# Shaping a minibinder for a Microbacterium regulator of ribonuclease activity B domain

An exposed β-strand edge poses an awkward chemical problem. Its backbone offers hydrogen bonds to almost any partner strand, so specificity has to come from side chains, and polar ones must shed water to pair up. On this target, the regulator of ribonuclease activity B domain-containing protein from Microbacterium, the edge lay between a largely polar helix and a sheet face mixing charged and aromatic residues.

Target sequence: MSMWPAQRDQRAELNDALSAPRAVEHFAYFKRRGNAETAAQELSSAGFAVALGRRGFKTALQATRDESLGDDEVARFLQEAISIVERNGGEYDGWGAAVEAPPSV

Starting minibinder, 87 residues: PGEIKIKETKEGNLVLVLESREDALEAKDILKKEILGENAKHMRVTIRDAKTGKELVTRYIFNKVDPDSLEKFKRFAKERGFEIIEQ

Backbone model:
Amino acid sequence: MSMWPAQRDQRAELNDALSAPRAVEHFAYFKRRGNAETAAQELSSAGFAVALGRRGFKTALQATRDESLGDDEVARFLQEAISIVERNGGEYDGWGAAVEAPPSV
Amino acid sequence: PGEIKIKETKEGNLVLVLESREDALEAKDILKKEILGENAKHMRVTIRDAKTGKELVTRYIFNKVDPDSLEKFKRFAKERGFEIIEQ
């Protein structure tokens, strides 16, 4: 189930300029570091900046790419990131991005 | 650990609202490891303040969670120091 329409409405209440590009971050976890490294290479080839780290016995992956938050763009980058993570045996955890509001002054 | 606000959607999905990324990851671990199983589907959504980088909203969304599992989650979360706020 997609929760994007509810998040979009919440961002609108925060005056988010959804068409403005911003860094979108994706978070995932892998039991095996080798699988995470393969996923990182595939994500890098798709234009993401990727960092690997540790969370307990799992390898943590964070992938970041500038995106606008239009309905079609959100659907596309989520499907892309989730597909790469899951086909490499990872657990997709979620995503986040900053609000891009203009200064009030 | 801080507060966990619990909400159910009209579709029966469980929404957890957490105060930090670390609280969110711990709550997810409780639900998946202790209650629902590692195959339970979830998604974390984060909105940040551009000026400070601070997380304004962090939510975990889980597909339909039966009442017995929800009560068990509340017990485990309280044992770990979380305060539960419903609806």

All structures and binding effects here were computed, and none was tested experimentally. Each design was made by swapping binder residues in the template, meaning the best design up to that point.

## The paired strand and the helix beside it

The first design changed lysine 32 to alanine and arginine 48 to isoleucine. Lys32, on the binder's first helix, had formed a salt bridge with target Glu91. Arg48, on its third strand, had bridged to target Glu25, rested against Ala98 and made backbone hydrogen bonds with Ala97 and Val99. Predicted binding was weaker, and the binder could not be placed reliably. Losing the charge pairs was a plausible cause, though neither swap was isolated.

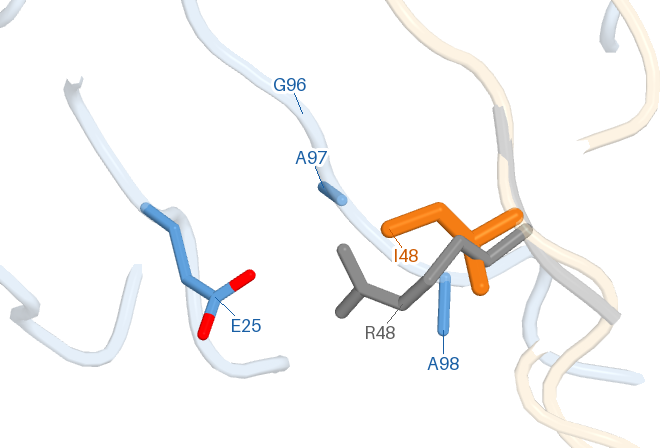
Arginine 48 to isoleucine, with the old side chain in gray, the new one in orange, and target Glu25, Gly96, Ala97 and Ala98 in blue. Dashes in these pictures mark polar contacts in a single prediction; some don't hold up in repeat predictions, and the text doesn't count them.

Next came asparagine 13 to leucine, aspartate 29 to phenylalanine and tyrosine 60 to phenylalanine. The old residues had respectively grazed target Met1, formed a salt bridge with target Arg55 and hydrogen-bonded to target Desp93's carboxylate region. The prediction was essentially unchanged, so the template stayed. Leu13 settled against target Met1, neither phenylalanine found a lasting partner, and binder Val45 moved from target Gln7 to Trp95. The lost polar contacts may have been worth little, or were offset by the new packing.

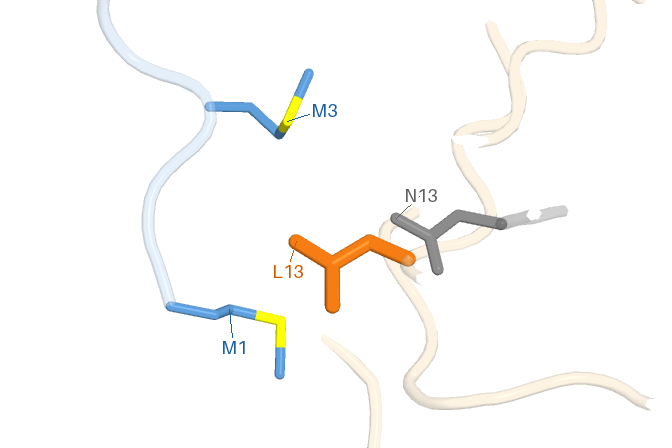
Asparagine 13 to leucine, beside target Met1 and Met3.

Arginine 44 to serine was paired with threonine 58 to asparagine. Arg44 had lain against target Phe27, formed a salt bridge with Asp93 and bonded to the backbone of Asp93 and Trp95, while binder Thr58 had no regular contact. This design came out ahead in the prediction and became the template. Ser44 kept the strand pairing and added a hydrogen bond to the backbone of target Asp93, while Asn58 stayed unengaged. A small hydroxyl may suit the strand junction better than a long cation, although the swaps were not separated.

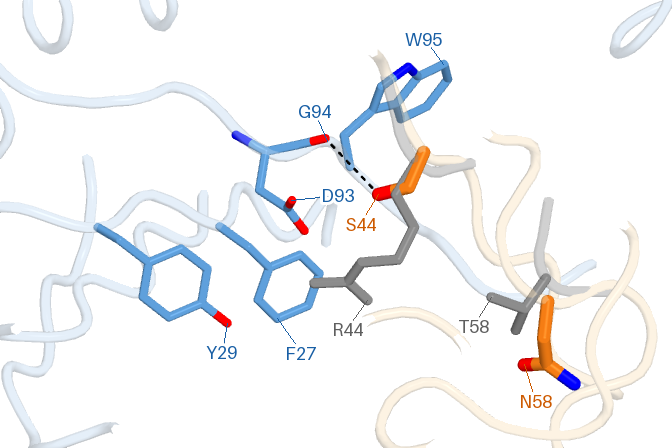
Arginine 44 to serine and threonine 58 to asparagine, with target Phe27, Asp93 and Trp95.

The following design changed lysine 28 to histidine and arginine 48 to leucine. Lys28 had bridged to target Glu91 and Asp93 while sitting near the like charge of target Arg55, and Arg48 still paired with target Glu25. The modelled interface deteriorated. His28 made no persistent contact, while Leu48 kept the backbone bonds and lay against target Ala97 and Ala98. Nonpolar packing apparently did not repay the salt bridges lost at the two positions.

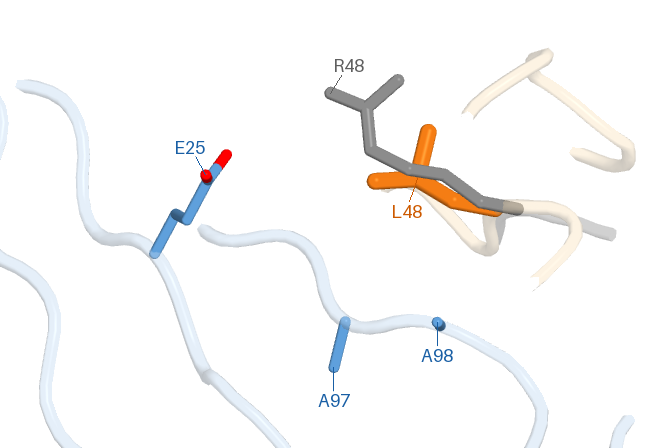
Arginine 48 to leucine, near target Glu25, Ala97 and Ala98.

Lysine 28 to arginine revisited that acidic patch, together with valine 45 to threonine, at a position that had touched target Gln7. Predicted binding held about level, and neither swap was kept. Arg28 retained the salt bridges and reached target Tyr29, but remained close to target Arg55. Thr45 leaned on target Trp95. Conserving charge at one position and branched shape at the other probably explained the tolerance.

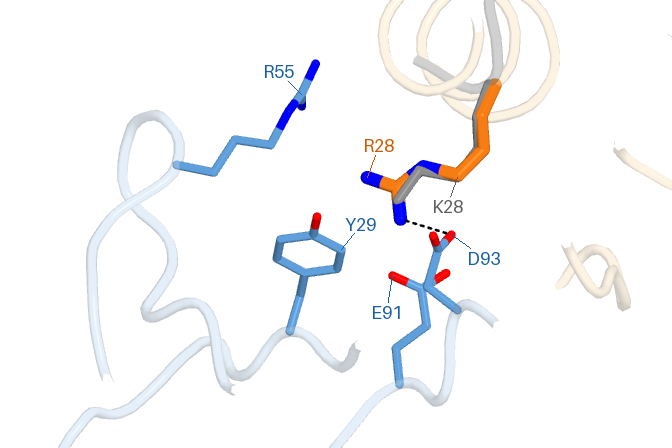
Lysine 28 to arginine, among target Tyr29, Arg55, Glu91 and Asp93.

## The far end of the strand and the sheet face

Another design combined isoleucine 47 to valine with arginine 48 to alanine. Ile47 had fitted against Gln10 and Arg11 of the target helix, and Arg48 had reached target Glu25. The pair was computed to be strongly unfavorable, with no dependable bound arrangement. Shortening these neighbors may have removed support from both faces of the strand.

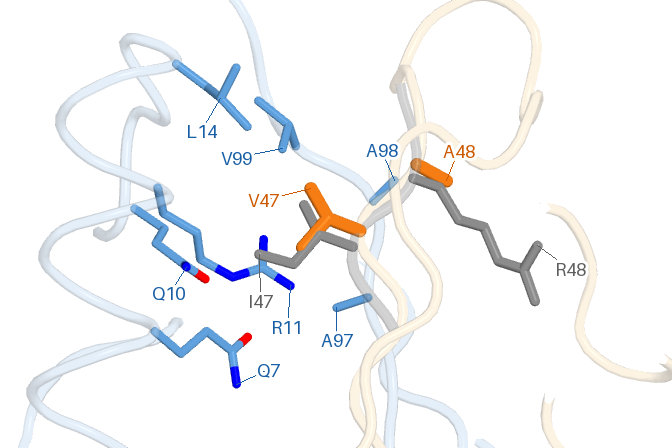
Isoleucine 47 to valine and arginine 48 to alanine, with target Gln10, Arg11 and Ala97 through Val99.

Arginine 48 to alanine was also tried with glutamate 38 to glutamine, in a binder loop that had only brushed target Lys58. The design came out far behind in the prediction, and its docking was uncertain. Since Glu38 had been so peripheral, the missing bridge to target Glu25 was the likelier cause.

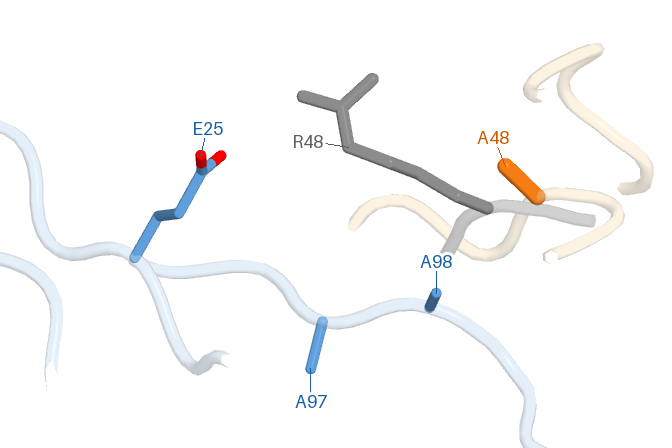
Arginine 48 to alanine, beside target Glu25, Ala97 and Ala98.

On the binder helix, arginine 21 to tryptophan accompanied aspartate 29 to methionine. In the template, Arg21 had lain against target Phe27, hydrogen-bonded to Tyr29 and paired with Asp93, while binder Asp29 had bridged to target Arg55. Predicted binding was much weaker, and no trustworthy complex emerged. An earlier design had tolerated losing Asp29, which pointed toward position 21, where tryptophan could offer a flat surface but no charge.

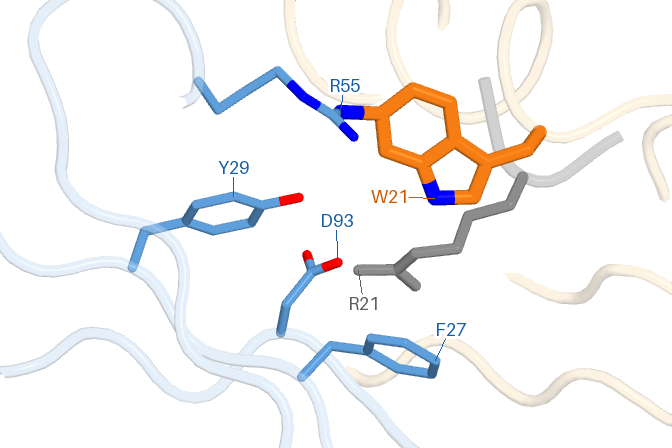
Arginine 21 to tryptophan, with target Phe27, Tyr29, Arg55 and Asp93.

Three swaps then came together: lysine 28 to arginine, arginine 48 to isoleucine and alanine 50 to leucine. Lys28 and Arg48 had held their salt bridges to the target's acids, and Ala50 had just reached target Val99. The modelled interface deteriorated sharply, leaving the new contacts unresolved. Arg28 had been tolerated before, so the likelier causes were lost charge at 48, added bulk at 50, or both.

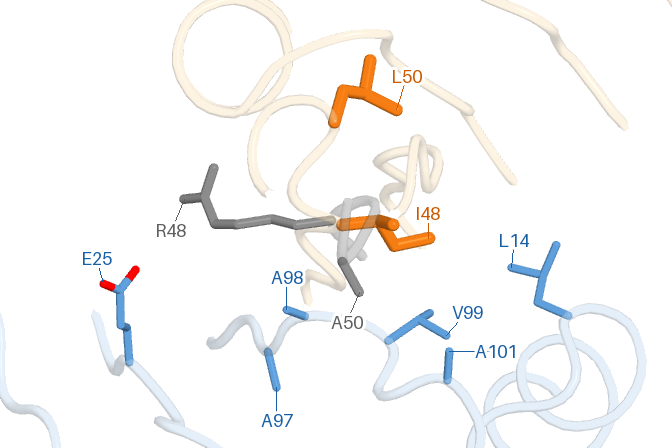
Arginine 48 to isoleucine and alanine 50 to leucine, near target Leu14, Glu25 and Val99.

The next design carried arginine 48 to glutamine, valine 57 to leucine and phenylalanine 62 to leucine. Arg48 had paired with target Glu25, Val57 had touched target Gln10, and Phe62 had lacked a consistent partner. The combination was computed to be highly unfavorable and gave no reliable placement. Neutral glutamine may be a poor substitute for a cation here, though the other swaps could have contributed.

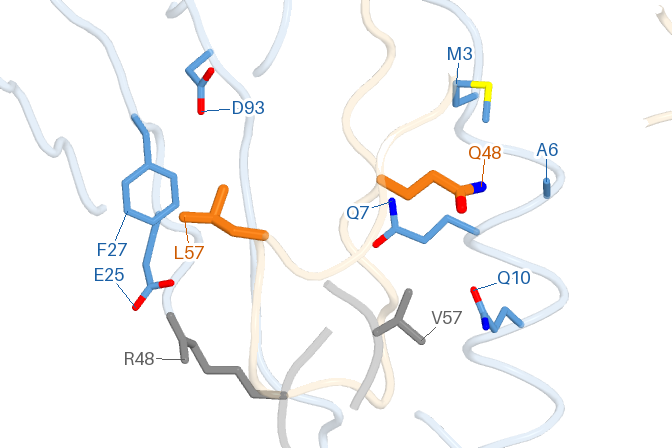
Arginine 48 to glutamine and valine 57 to leucine, overlaid on the template's pose, with target Gln7, Gln10 and Glu25.

Leucine 25 to isoleucine was tested with serine 44 to asparagine. Leu25 had nestled against target Tyr29 and Arg55, and Ser44 had bonded to the backbone of target Asp93 and Trp95. This design came out behind in the prediction, without a well-defined binding mode. No contacts were available to explain it, but β-branching suits helices less well, and asparagine might not reproduce serine's hydrogen-bond geometry.

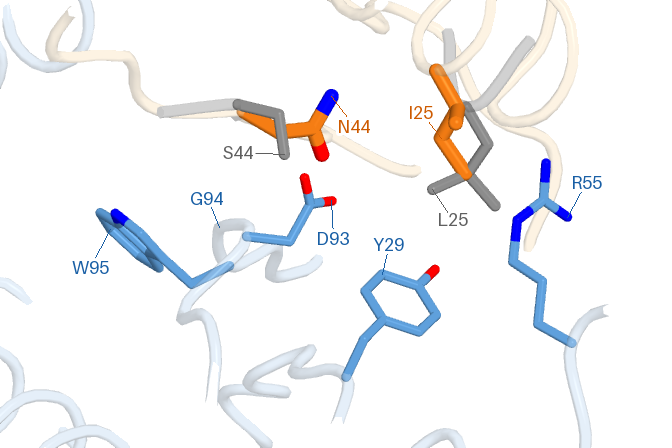
Serine 44 to asparagine and leucine 25 to isoleucine, with target Tyr29, Arg55, Asp93 and Trp95.

## The target's N-terminus and the interface rim

The next swaps were asparagine 13 to glutamine, lysine 32 to arginine and phenylalanine 62 to asparagine. Of the old residues, only Lys32 had held a steady contact, its bridge to target Glu91. Predicted binding was much stronger, and all three swaps entered the template.

Gln13 skimmed target Met1 through Met3, Arg32 kept the bridge, and Asn62 lay against target Met1. Binder Thr9 and Val45 gained contacts with target Ala6 and Trp95, respectively. Binder Glu22 replaced Asp29 as the partner of target Arg55, while binder His42 lost its contact with target Glu91 and its hydrogen bond to Asp93. Such scattered changes suggested a broader resettling that could not be credited to one swap.

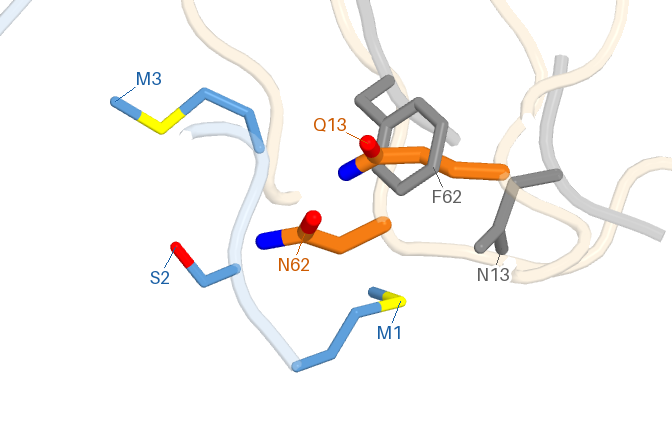
Asparagine 13 to glutamine and phenylalanine 62 to asparagine, with the old binder overlaid on the new pose beside target Met1, Ser2 and Met3.

From there, arginine 21 to lysine was combined with glutamate 22 to phenylalanine. Arg21 had engaged target Phe27, Tyr29 and Asp93, and Glu22 had bridged to target Arg55. The design fell far behind in the prediction and could not be docked with confidence. Lysine keeps the charge but lacks arginine's flat guanidinium group, and phenylalanine cannot form a salt bridge, so either loss might have mattered.

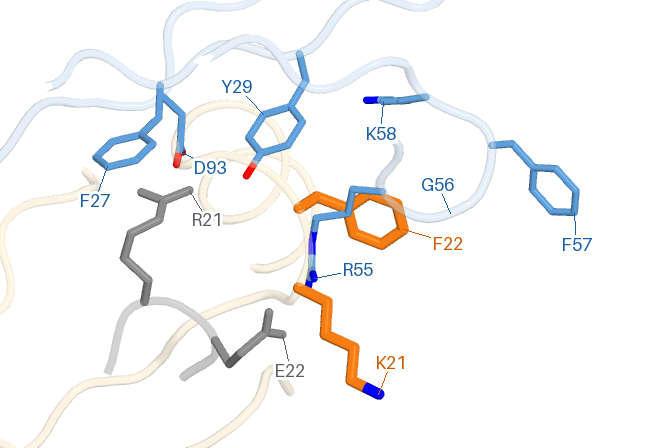
Arginine 21 to lysine and glutamate 22 to phenylalanine, overlaid on the template's pose, with target Phe27, Tyr29, Arg55 and Asp93.

Leucine 56 to methionine came with valine 65 to isoleucine. Leu56 had made glancing contact with target Gln10, and Val65 had no stable partner on the target. The modelled interface improved, and this design became the template. Met56 and Ile65 were as peripheral as their predecessors, but binder Lys10 gained a salt bridge to target Asp9. The swapped residues' own contacts did not explain the gain, which may have been indirect.

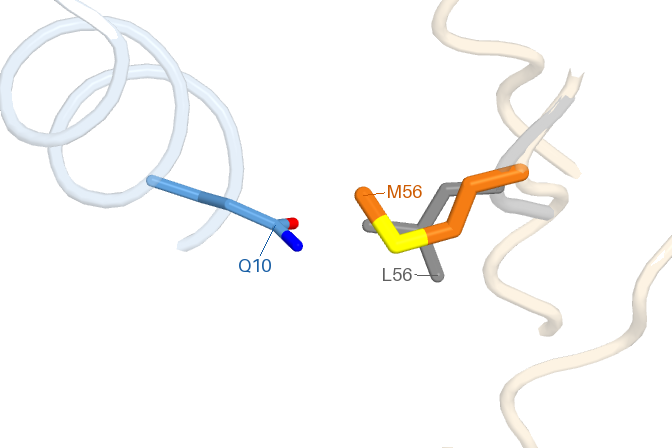
Leucine 56 to methionine, beside target Gln10.

## The target helix and the strand junction

Another design changed lysine 7 to arginine, leucine 25 to alanine and tyrosine 60 to lysine. Lys7 had grazed target Gln10, Leu25 had covered target Tyr29 and Arg55, and Tyr60 by now lay against target Met3 and hydrogen-bonded to Gln7. Predicted binding was far weaker, with the binder's position left uncertain. Lost packing at 25 and 60 seemed a likelier cause than the conservative swap at 7.

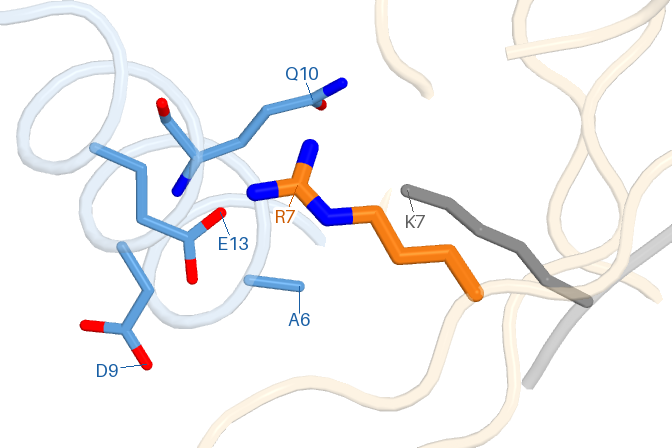
Lysine 7 to arginine, overlaid on the template's pose, near target Ala6, Asp9, Gln10 and Glu13.

Serine 44 to aspartate was joined by asparagine 58 to phenylalanine. Besides its strand pairing, Ser44 had bonded to both the backbone and side chain of target Asp93, and Asn58 had acquired a hydrogen bond to target Gln10. These swaps were computed to be very unfavorable. The binder shifted, Asp44 lost steady contact, and Phe58 merely rested on target Gln10. Binder Leu25 also left target Tyr29, and binder Thr46 lost its bond to target Arg11. Repulsion between Asp44 and target Asp93 plausibly drove the movement.

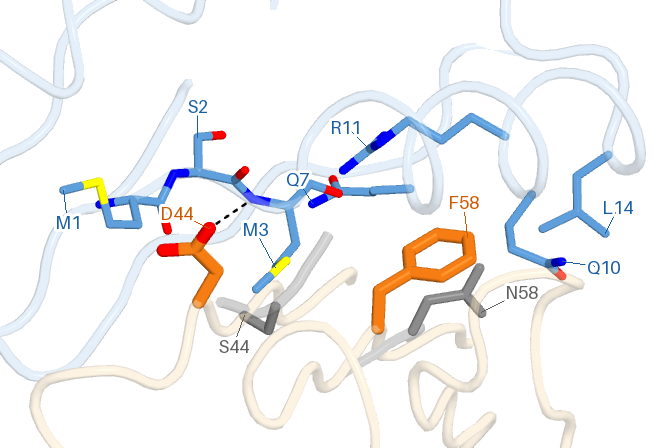
Serine 44 to aspartate and asparagine 58 to phenylalanine, with the old binder overlaid on the new pose near target Met3, Gln7, Gln10 and Arg11.

Lysine 7 to glutamate was paired with serine 44 to leucine, replacing a faint contact with target Gln10 and the hydroxyl bonded to target Asp93. The modelled interface deteriorated greatly. Glu7 found no lasting partner, while Leu44 preserved the strand pairing and pressed against target Phe27 and Asp93. However, binder Arg21 lost its bridge to target Asp93, and binder Val45 and Thr46 lost contacts with target Trp95 and Arg11, respectively. Leucine may have crowded a polar junction, consistent with the poorer showing of every design that tried a larger residue here.

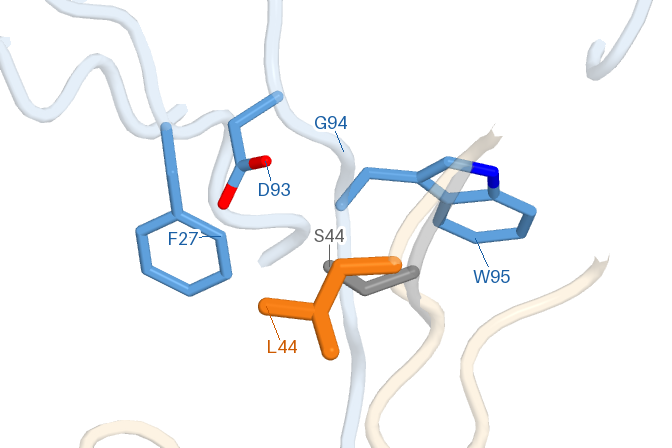
Serine 44 to leucine, with target Phe27, Asp93, Gly94 and Trp95.

## The interface as a whole

The best design was the template that added leucine 56 to methionine and valine 65 to isoleucine, and it came out far ahead of the start in the prediction. It also carried Gln13, Arg32, Ser44, Asn58 and Asn62, and its interface was modelled with confidence.

Final sequence: PGEIKIKETKEGQLVLVLESREDALEAKDILRKEILGENAKHMSVTIRDAKTGKEMVNRYINNKIDPDSLEKFKRFAKERGFEIIEQ

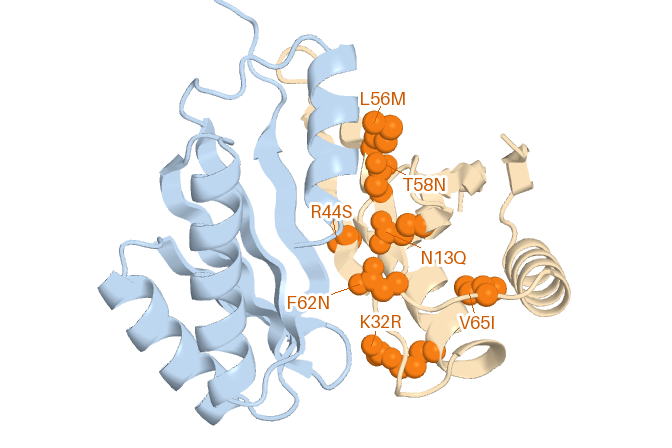
The final complex, with the target in pale blue, the binder in pale orange and side chains that differ from the start as orange spheres.

Because swaps always came in groups, the preferences at single positions are inferences. The predictions favored a binder strand paired through positions 44, 46 and 48 with the target edge from Asp93 to Val99. That strand did best with a small hydroxyl at 44 and an arginine at 48 reaching target Glu25, with branched side chains at 45 and 47 against the target helix.

On the binder helix, the predictions favored arginine at 21 against target Phe27, Tyr29 and Asp93, leucine at 25 over target Tyr29, and cations at 28 and 32 facing the acidic patch around target Glu91. Around the target's N-terminal helix, they favored packing by binder Met43 and Tyr60, with polar contacts from binder Lys10, Asn58 and Asn62. The changes to avoid, by these predictions, were removing the charge at 48, replacing Arg21 or Leu25, and putting bulk or negative charge at 44.